# Tuning a minibinder against an archaeal GTPase domain

A methionine sits among the hydrophobic strand residues of this binding site, with a helix and two lysines nearby. The target is a GTPase domain-containing protein from Candidatus Jordarchaeia archaeon. Every structure and every effect on binding described here comes from computation, not experiment.

Target: MNQFKVVVAGPRASGKTEIVSRLAEKFGGKGVIHIDAAGSTVCMDYTYFDVDGSRFHFFGTPGADQFSVVRKSLSKGLNALLLVVNNGDSDSLSKARVIYEEIVGNREVPTVVALNEKNPEASLFLNEVKNVFNVPDSNIITVNAKSGEGVEKLFSEMIKVITNHYFKNST

Starting binder: QIKVPFAITEEDFKKVFDQISKYFKSFLKKNKKKMSPKEYKKVKKKFDKFFDSLKIILSLDLKLSQ

Computed backbone of the complex, before any changes:
Amino acid sequence: MNQFKVVVAGPRASGKTEIVSRLAEKFGGKGVIHIDAAGSTVCMDYTYFDVDGSRFHFFGTPGADQFSVVRKSLSKGLNALLLVVNNGDSDSLSKARVIYEEIVGNREVPTVVALNEKNPEASLFLNEVKNVFNVPDSNIITVNAKSGEGVEKLFSEMIKVITNHYFKNST
Amino acid sequence: QIKVPFAITEEDFKKVFDQISKYFKSFLKKNKKKMSPKEYKKVKKKFDKFFDSLKIILSLDLKLSQ
Repeated sequence: MNQFKVVVAGPRASGKTEIVSRLAEKFGGKGVIHIDAAGSTVCMDYTYFDVDGSRFHFFGTPGADQFSVVRKSLSKGLNALLLVVNNGDSDSLSKARVIYEEIVGNREVPTVVALNEKNPEASLFLNEVKNVFNVPDSNIITVNAKSGEGVEKLFSEMIKVITNHYFKNST
Repeated sequence: QIKVPFAITEEDFKKVFDQISKYFKSFLKKNKKKMSPKEYKKVKKKFDKFFDSLKIILSLDLKLSQ
């Protein structure tokens, strides 16, 4: 059985815990853990579930600036990055860029960006997100973390980036 | 054929634990005078519960790397 480690990262209050919760709800998540402390400044999450004979482990990481070492340590051996950004929020995008560079560095890491729509009237220009993370449009998925809308497509794209990287990487 | 390493080490476990512990100690020290004794005890208990669950999460990653 193939097992994949997915790190869920993004700035504080971007909706990471909600996205992990919606994934667990939609896919029959097991081992569900959500923890937070210090006014939700320190949040971590875990779940796993099986799809098509493969197991996917999701590790939600703390997003506050002071936890750089924590994020880097938790990201060792990751197979993919799920990067969460508040849609229409330039500060969220700037902070997410720092977290992305911190986790990915000079490695090739399959990455999907979740644009969380906390406010339906808010918008973030797609080109800015594409340029910051150097990913194609198909790897940027709009979600509503509260309702769960878009979460199934988010996971479907995660599978595609993982399989393309690990199954098509023949030279 | 694809071998996927879950690769946090015991050193990484210790780094994560120590960093969060340092932050919680600083948080308690900084905010002690802003809280009643009852509030302080409640916050400290929440930190202890956080660490119990943190150990579980980190041990899952270690175990998968086996």

The 66-residue binder lays two helices across the target's I35, V42, M44 and V70, while its N-terminal loop reaches the target's Y166 and F167. Each mutant changes the binder and is compared with the working design, the best so far.

## 1. F6N, F27Y

F6N with F27Y sends predicted binding sharply upward, and this mutant becomes the working design. Loop position 6 trades packing on the target's F4, K5 and H57 for a backbone-to-backbone hydrogen bond with G77, which may seat the loop better. In helix 1, Y27 meets target A38 as the phenylalanine did. Neither change can be credited alone.

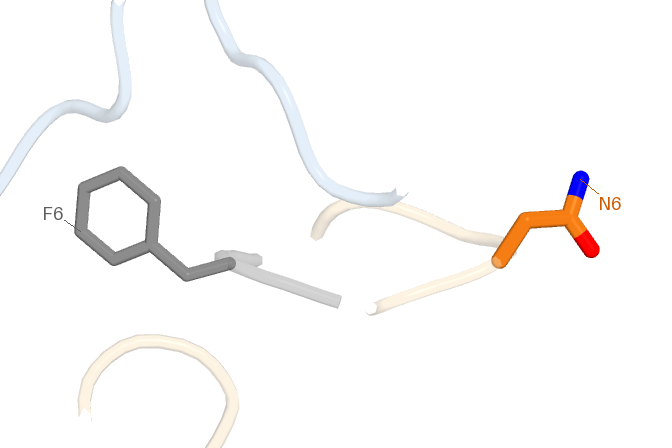
F6N, with the old binder laid onto the new pose, old side chain gray and new orange; target residues, blue in close-ups, are too distant to appear. Dashes in these pictures mark polar contacts in a single prediction; only those that persist from model to model count as bonds in the text.

## 2. I8M, D61S

The predicted affinity with I8M and D61S exceeds that of the working design, so both carry forward. M8 rests against target K76, which isoleucine only grazed. In helix 2, S61 replaces a salt bridge to target K5 with a hydrogen bond and still touches F59, suggesting that a neutral partner suffices for this lysine.

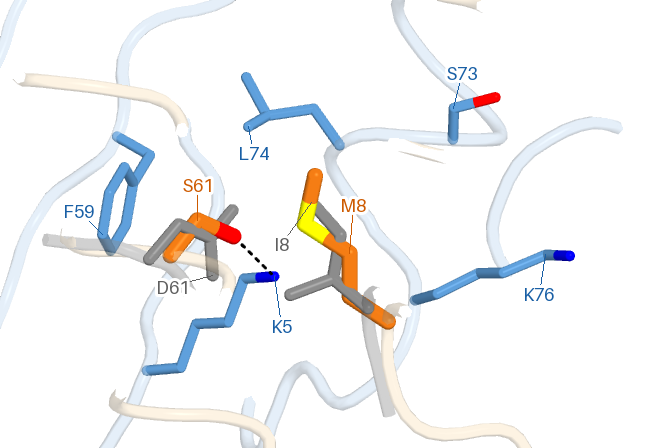
D61S and I8M beside target K5, F59, S73, L74 and K76.

## 3. M8I, D12N

With M8I and D12N, predicted affinity is lost, and neither is kept. Both seem to loosen the hold on target K76: I8 has no lasting contact, and neutral N12 offers a hydrogen bond where aspartate formed a salt bridge.

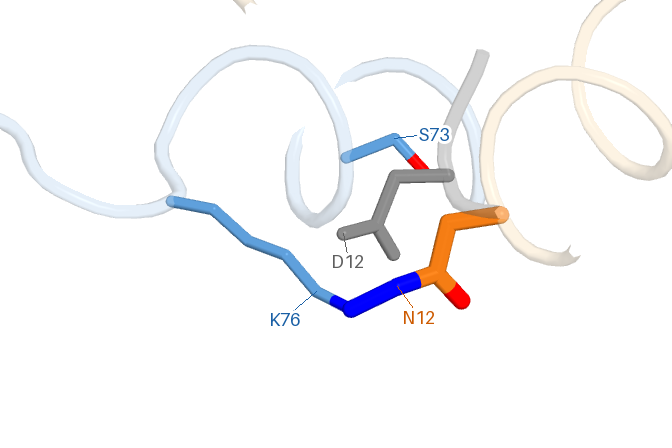
D12N beside target S73 and K76.

## 4. M8W, Y27F

M8W with Y27F is predicted to be far worse, and is dropped. The bulky tryptophan lies on the target's S73 and L74 instead of K76, perhaps crowding binder D12, which loses its S73 contact. F27 still meets target A38, so the contacts reveal no role for the missing hydroxyl.

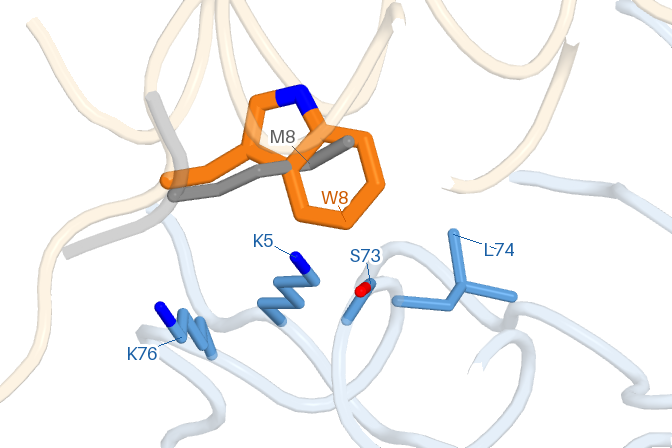
M8W among target K5, S73, L74 and K76.

## 5. I2L, F24K

I2L with F24K moves predicted binding in neither direction, and the working design stands. L2 keeps the target's F4 and F167 but loses Y166 and a backbone hydrogen bond to N79. K24 gives up packing on target A37 and V42. New contacts, including binder Y23 on target A38, may compensate.

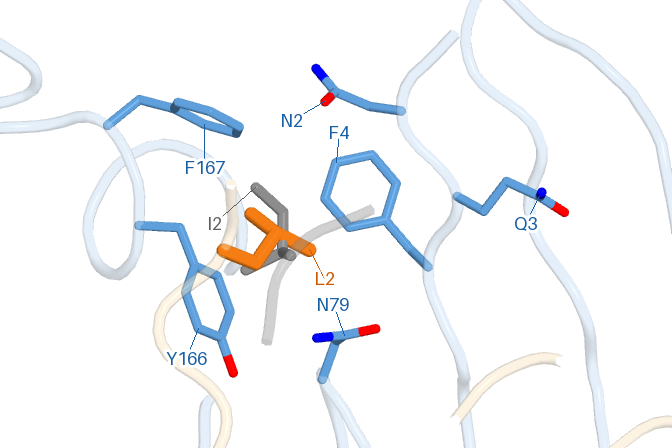
I2L near target F4, N79, Y166 and F167.

## 6. Q1M, Q19F, L60D

The modelled affinity with Q1M, Q19F and L60D trails the working design's by a wide margin. Position 1 stays peripheral, and F19 keeps the contact with target V69. D60 loses the target's Y46 and F59, a plausible cause, since a carboxylate is a poor substitute for leucine against aromatic rings.

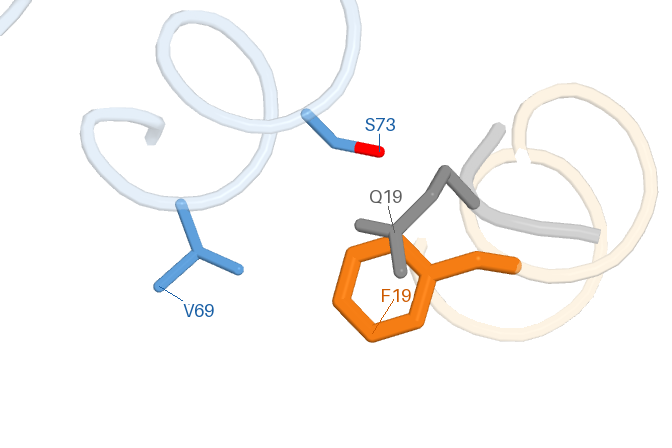
Q19F beside target V69 and S73, with the old binder laid onto the new pose.

## 7. F24Y, L54V, S65N

F24Y, L54V and S65N together cost predicted affinity. Y24 only brushes target A37, the shorter V54 meets target I35 instead of M44, and N65 loses serine's hydrogen bond to the backbone of target K76. Any of these could contribute.

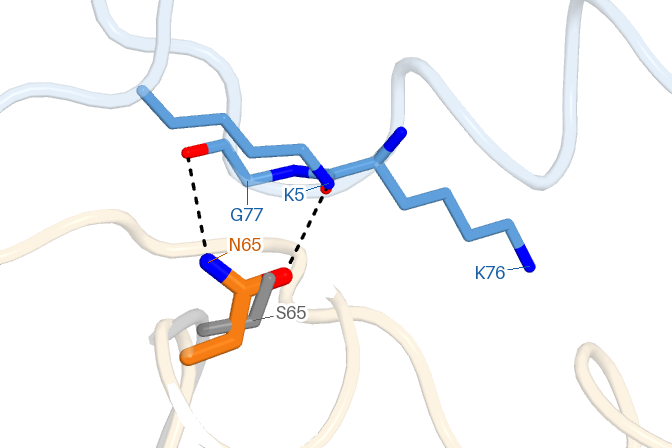
S65N near target K5, K76 and G77.

## 8. F47W, S53P

For F47W with S53P, the computed call is worse. W47 keeps target A37 but loses A38. P53 still touches target I35, but proline may distort helix 2, consistent with binder F50 leaving the target's V42 and M44.

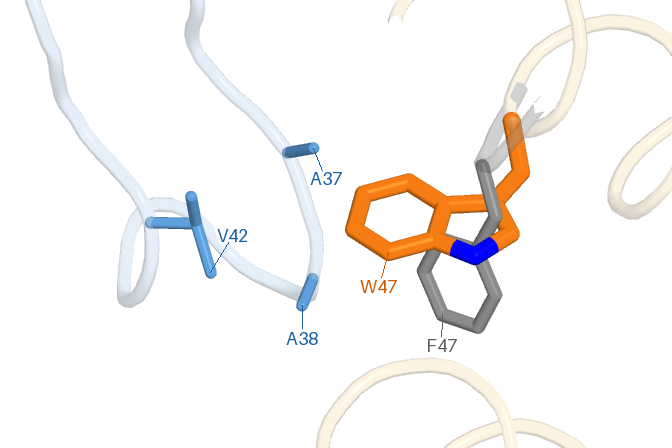
F47W beside target A37, A38 and V42.

## 9. I20K, Y23I, L54A

I20K, Y23I and L54A send predicted binding steeply downward. K20 loses target V70, I23 loses the target's T41, V42, Q66 and F67, and A54 hardly reaches target M44. The pose shifts, probably because both helices shed hydrophobic packing at once.

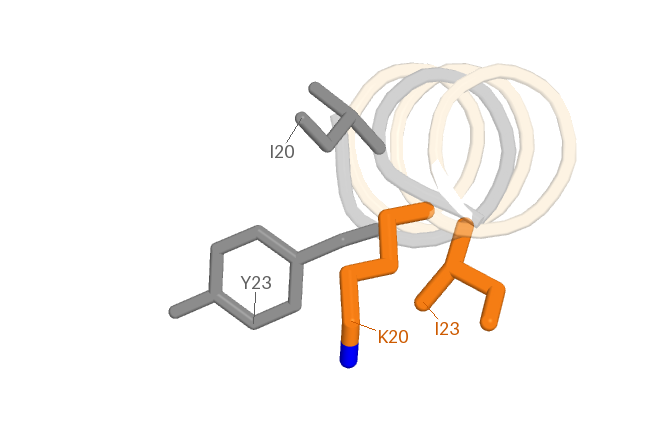
Y23I and I20K, with the old binder laid onto the new pose and no target residue near enough to draw.

## 10. I2M, V16E

The expected affinity with I2M and V16E falls far below the working design's. The binder adopts a different pose, in which M2 retains only target F167. Position 16 leaves target V70 and forms a salt bridge with K5, suggesting that a charge is poorly accommodated at the original nonpolar spot.

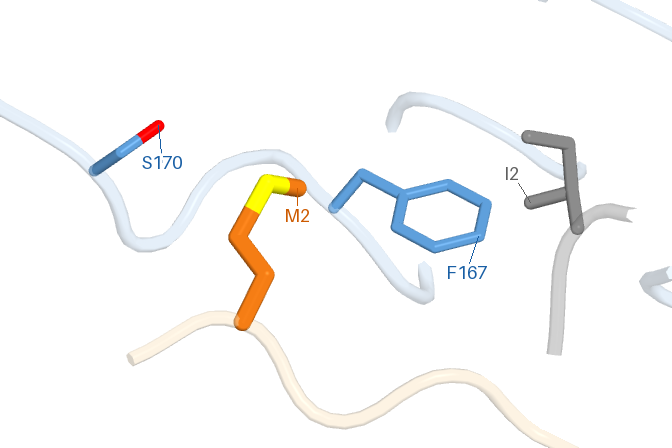
I2M near target F167 and S170, with the old binder laid onto the new pose.

## 11. V4T, F50A

With V4T and F50A, predicted affinity is neither gained nor lost, and neither is adopted. T4 keeps target G77 but loses Y166. A50 surrenders broad packing on the target's I35, D36, A37, V42 and M44. Binder I20 gains target V42 and F67, so repacking may offset the missing ring.

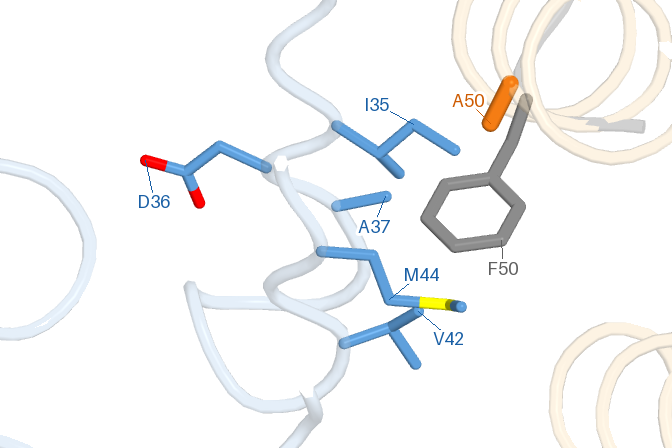
F50A facing target I35, D36, A37, V42 and M44.

## 12. N6D, V16T, S53K

For N6D, V16T and S53K, the prediction is much worse. The binder docks differently: D6 loses the backbone bond to target G77, T16 moves from target V70 to L74, and K53 from target I35 to I33. With the whole pose altered, no single cause can be assigned.

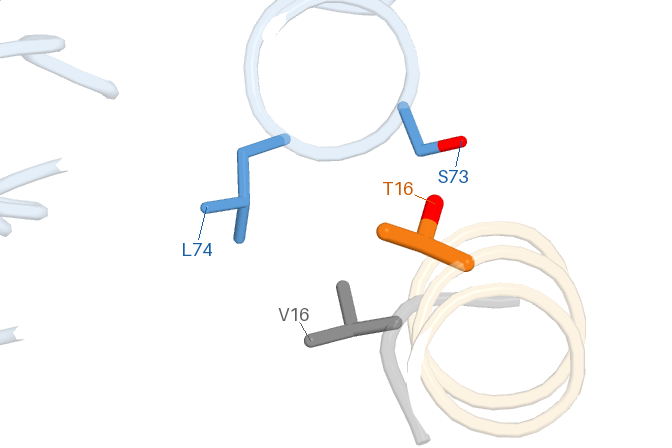
V16T beside target S73 and L74, with the old binder laid onto the new pose.

## 13. V16G, F50S, L60I

V16G, F50S and L60I move predicted binding upward, giving a new working design. G16 and S50 scarcely reach the target, while I60 keeps its Y46 and F59. Binder D12 gains a backbone hydrogen bond to target S73, and binder Q19 bonds to the backbone of target Q66 and rests on F67. Less bulk may let helix 1 settle differently, though the three effects cannot be separated.

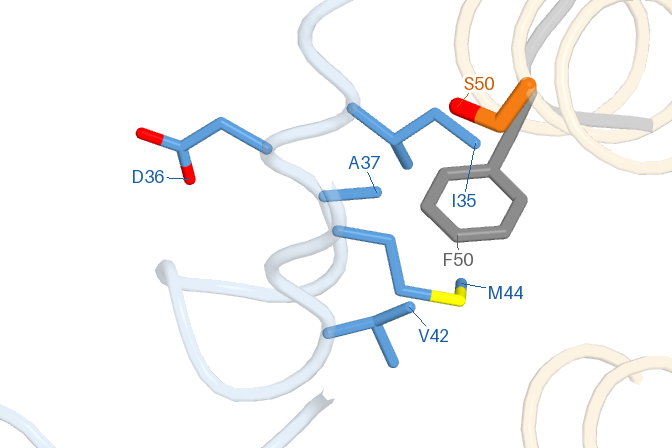
F50S facing target I35, D36, A37, V42 and M44.

## 14. M8A, Y23R

The computed affinity with M8A and Y23R trails that of the working design. A8 still touches target K76. R23 bonds to the backbone of target S40 but gives up T41 and V42, a surface that may suit a ring better. Binder Y27 and F47 also lose target A38.

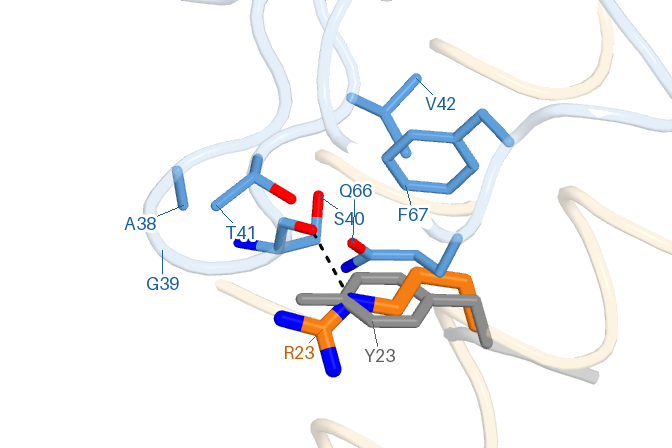
Y23R among target A38, S40, T41, V42 and F67.

## 15. Q1M, I2N, Y23F

Q1M, I2N and Y23F leave predicted affinity about level, and the working design stays. Binder M1 and N2 make no stable contact. F23 loses the hydrogen bond to target T41 but preserves the ring's packing and adds target A38, suggesting that the ring matters more than its hydroxyl.

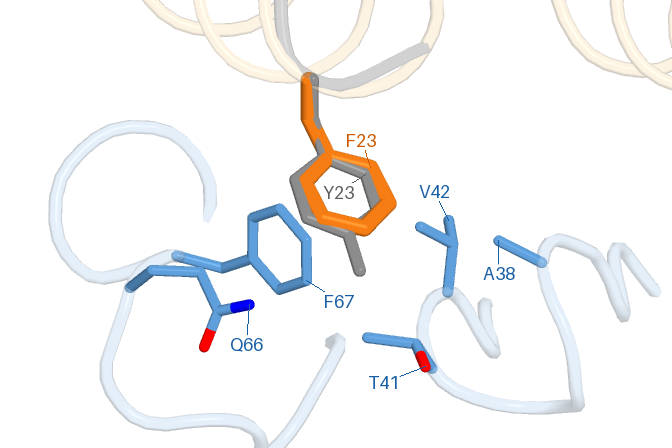
Y23F among target A38, T41, V42, Q66 and F67.

## 16. Y27K, L54E

For Y27K with L54E, the computed call is far worse. Charges replace the side chains that lay on the target's A38 and M44, and burying them would probably be costly. The mutant cannot be placed reliably, so its contacts are unknown.

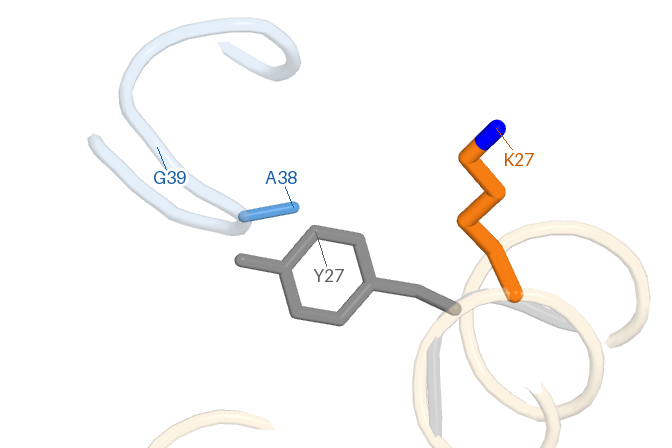
Y27K near target A38 and G39, with the mutant laid onto the earlier design's pose.

## 17. V4A, K15P

V4A with K15P shifts predicted binding downward. A4 still meets target G77, and position 15 remains marginal. Proline may disturb helix 1, which would fit binder D12 losing its packing on target S73. Binder N6 also slips off target K76.

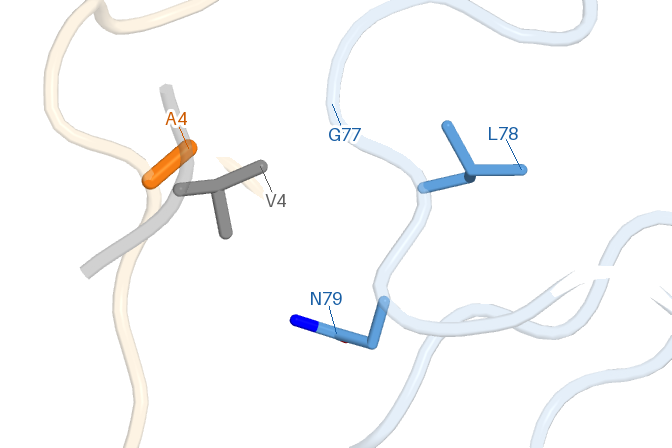
V4A beside target G77, L78 and N79.

## The resulting design

Mutant 13 is the best overall and is predicted to bind far better than the start, with a confidently modelled interface. It carries F6N, I8M, V16G, F27Y, F50S, L60I and D61S.

Final binder: QIKVPNAMTEEDFKKGFDQISKYFKSYLKKNKKKMSPKEYKKVKKKFDKSFDSLKIILSISLKLSQ

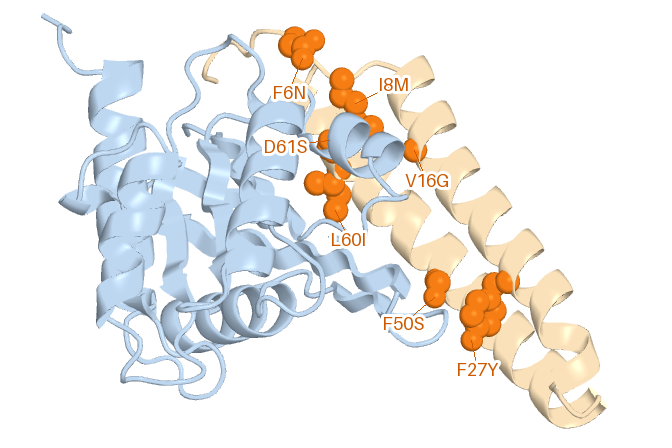
The final complex, target pale blue and binder pale orange, with side chains that differ from the start as orange spheres.

## What this target wants

The predictions favor nonpolar packing from both binder helices: I20 and L54 around target M44, tyrosine or phenylalanine at 23 against target T41, V42 and F67, and leucine or isoleucine at 60 against target Y46 and F59. Binder Y27 and F47 cover target A38.

Around the target's lysines, they favor binder D12 and M8 on K76, the backbone of binder N6 paired with neighboring G77, and a small polar side chain at binder position 61 beside K5.

Bulk appears dispensable at binder positions 16 and 50, and position 2 tolerates variation. The predictions disfavor charges at binder positions 16, 20, 23, 27, 54 and 60, smaller side chains at 54, and proline within either helix. Because every mutant combines changes, these preferences for single positions remain inferences.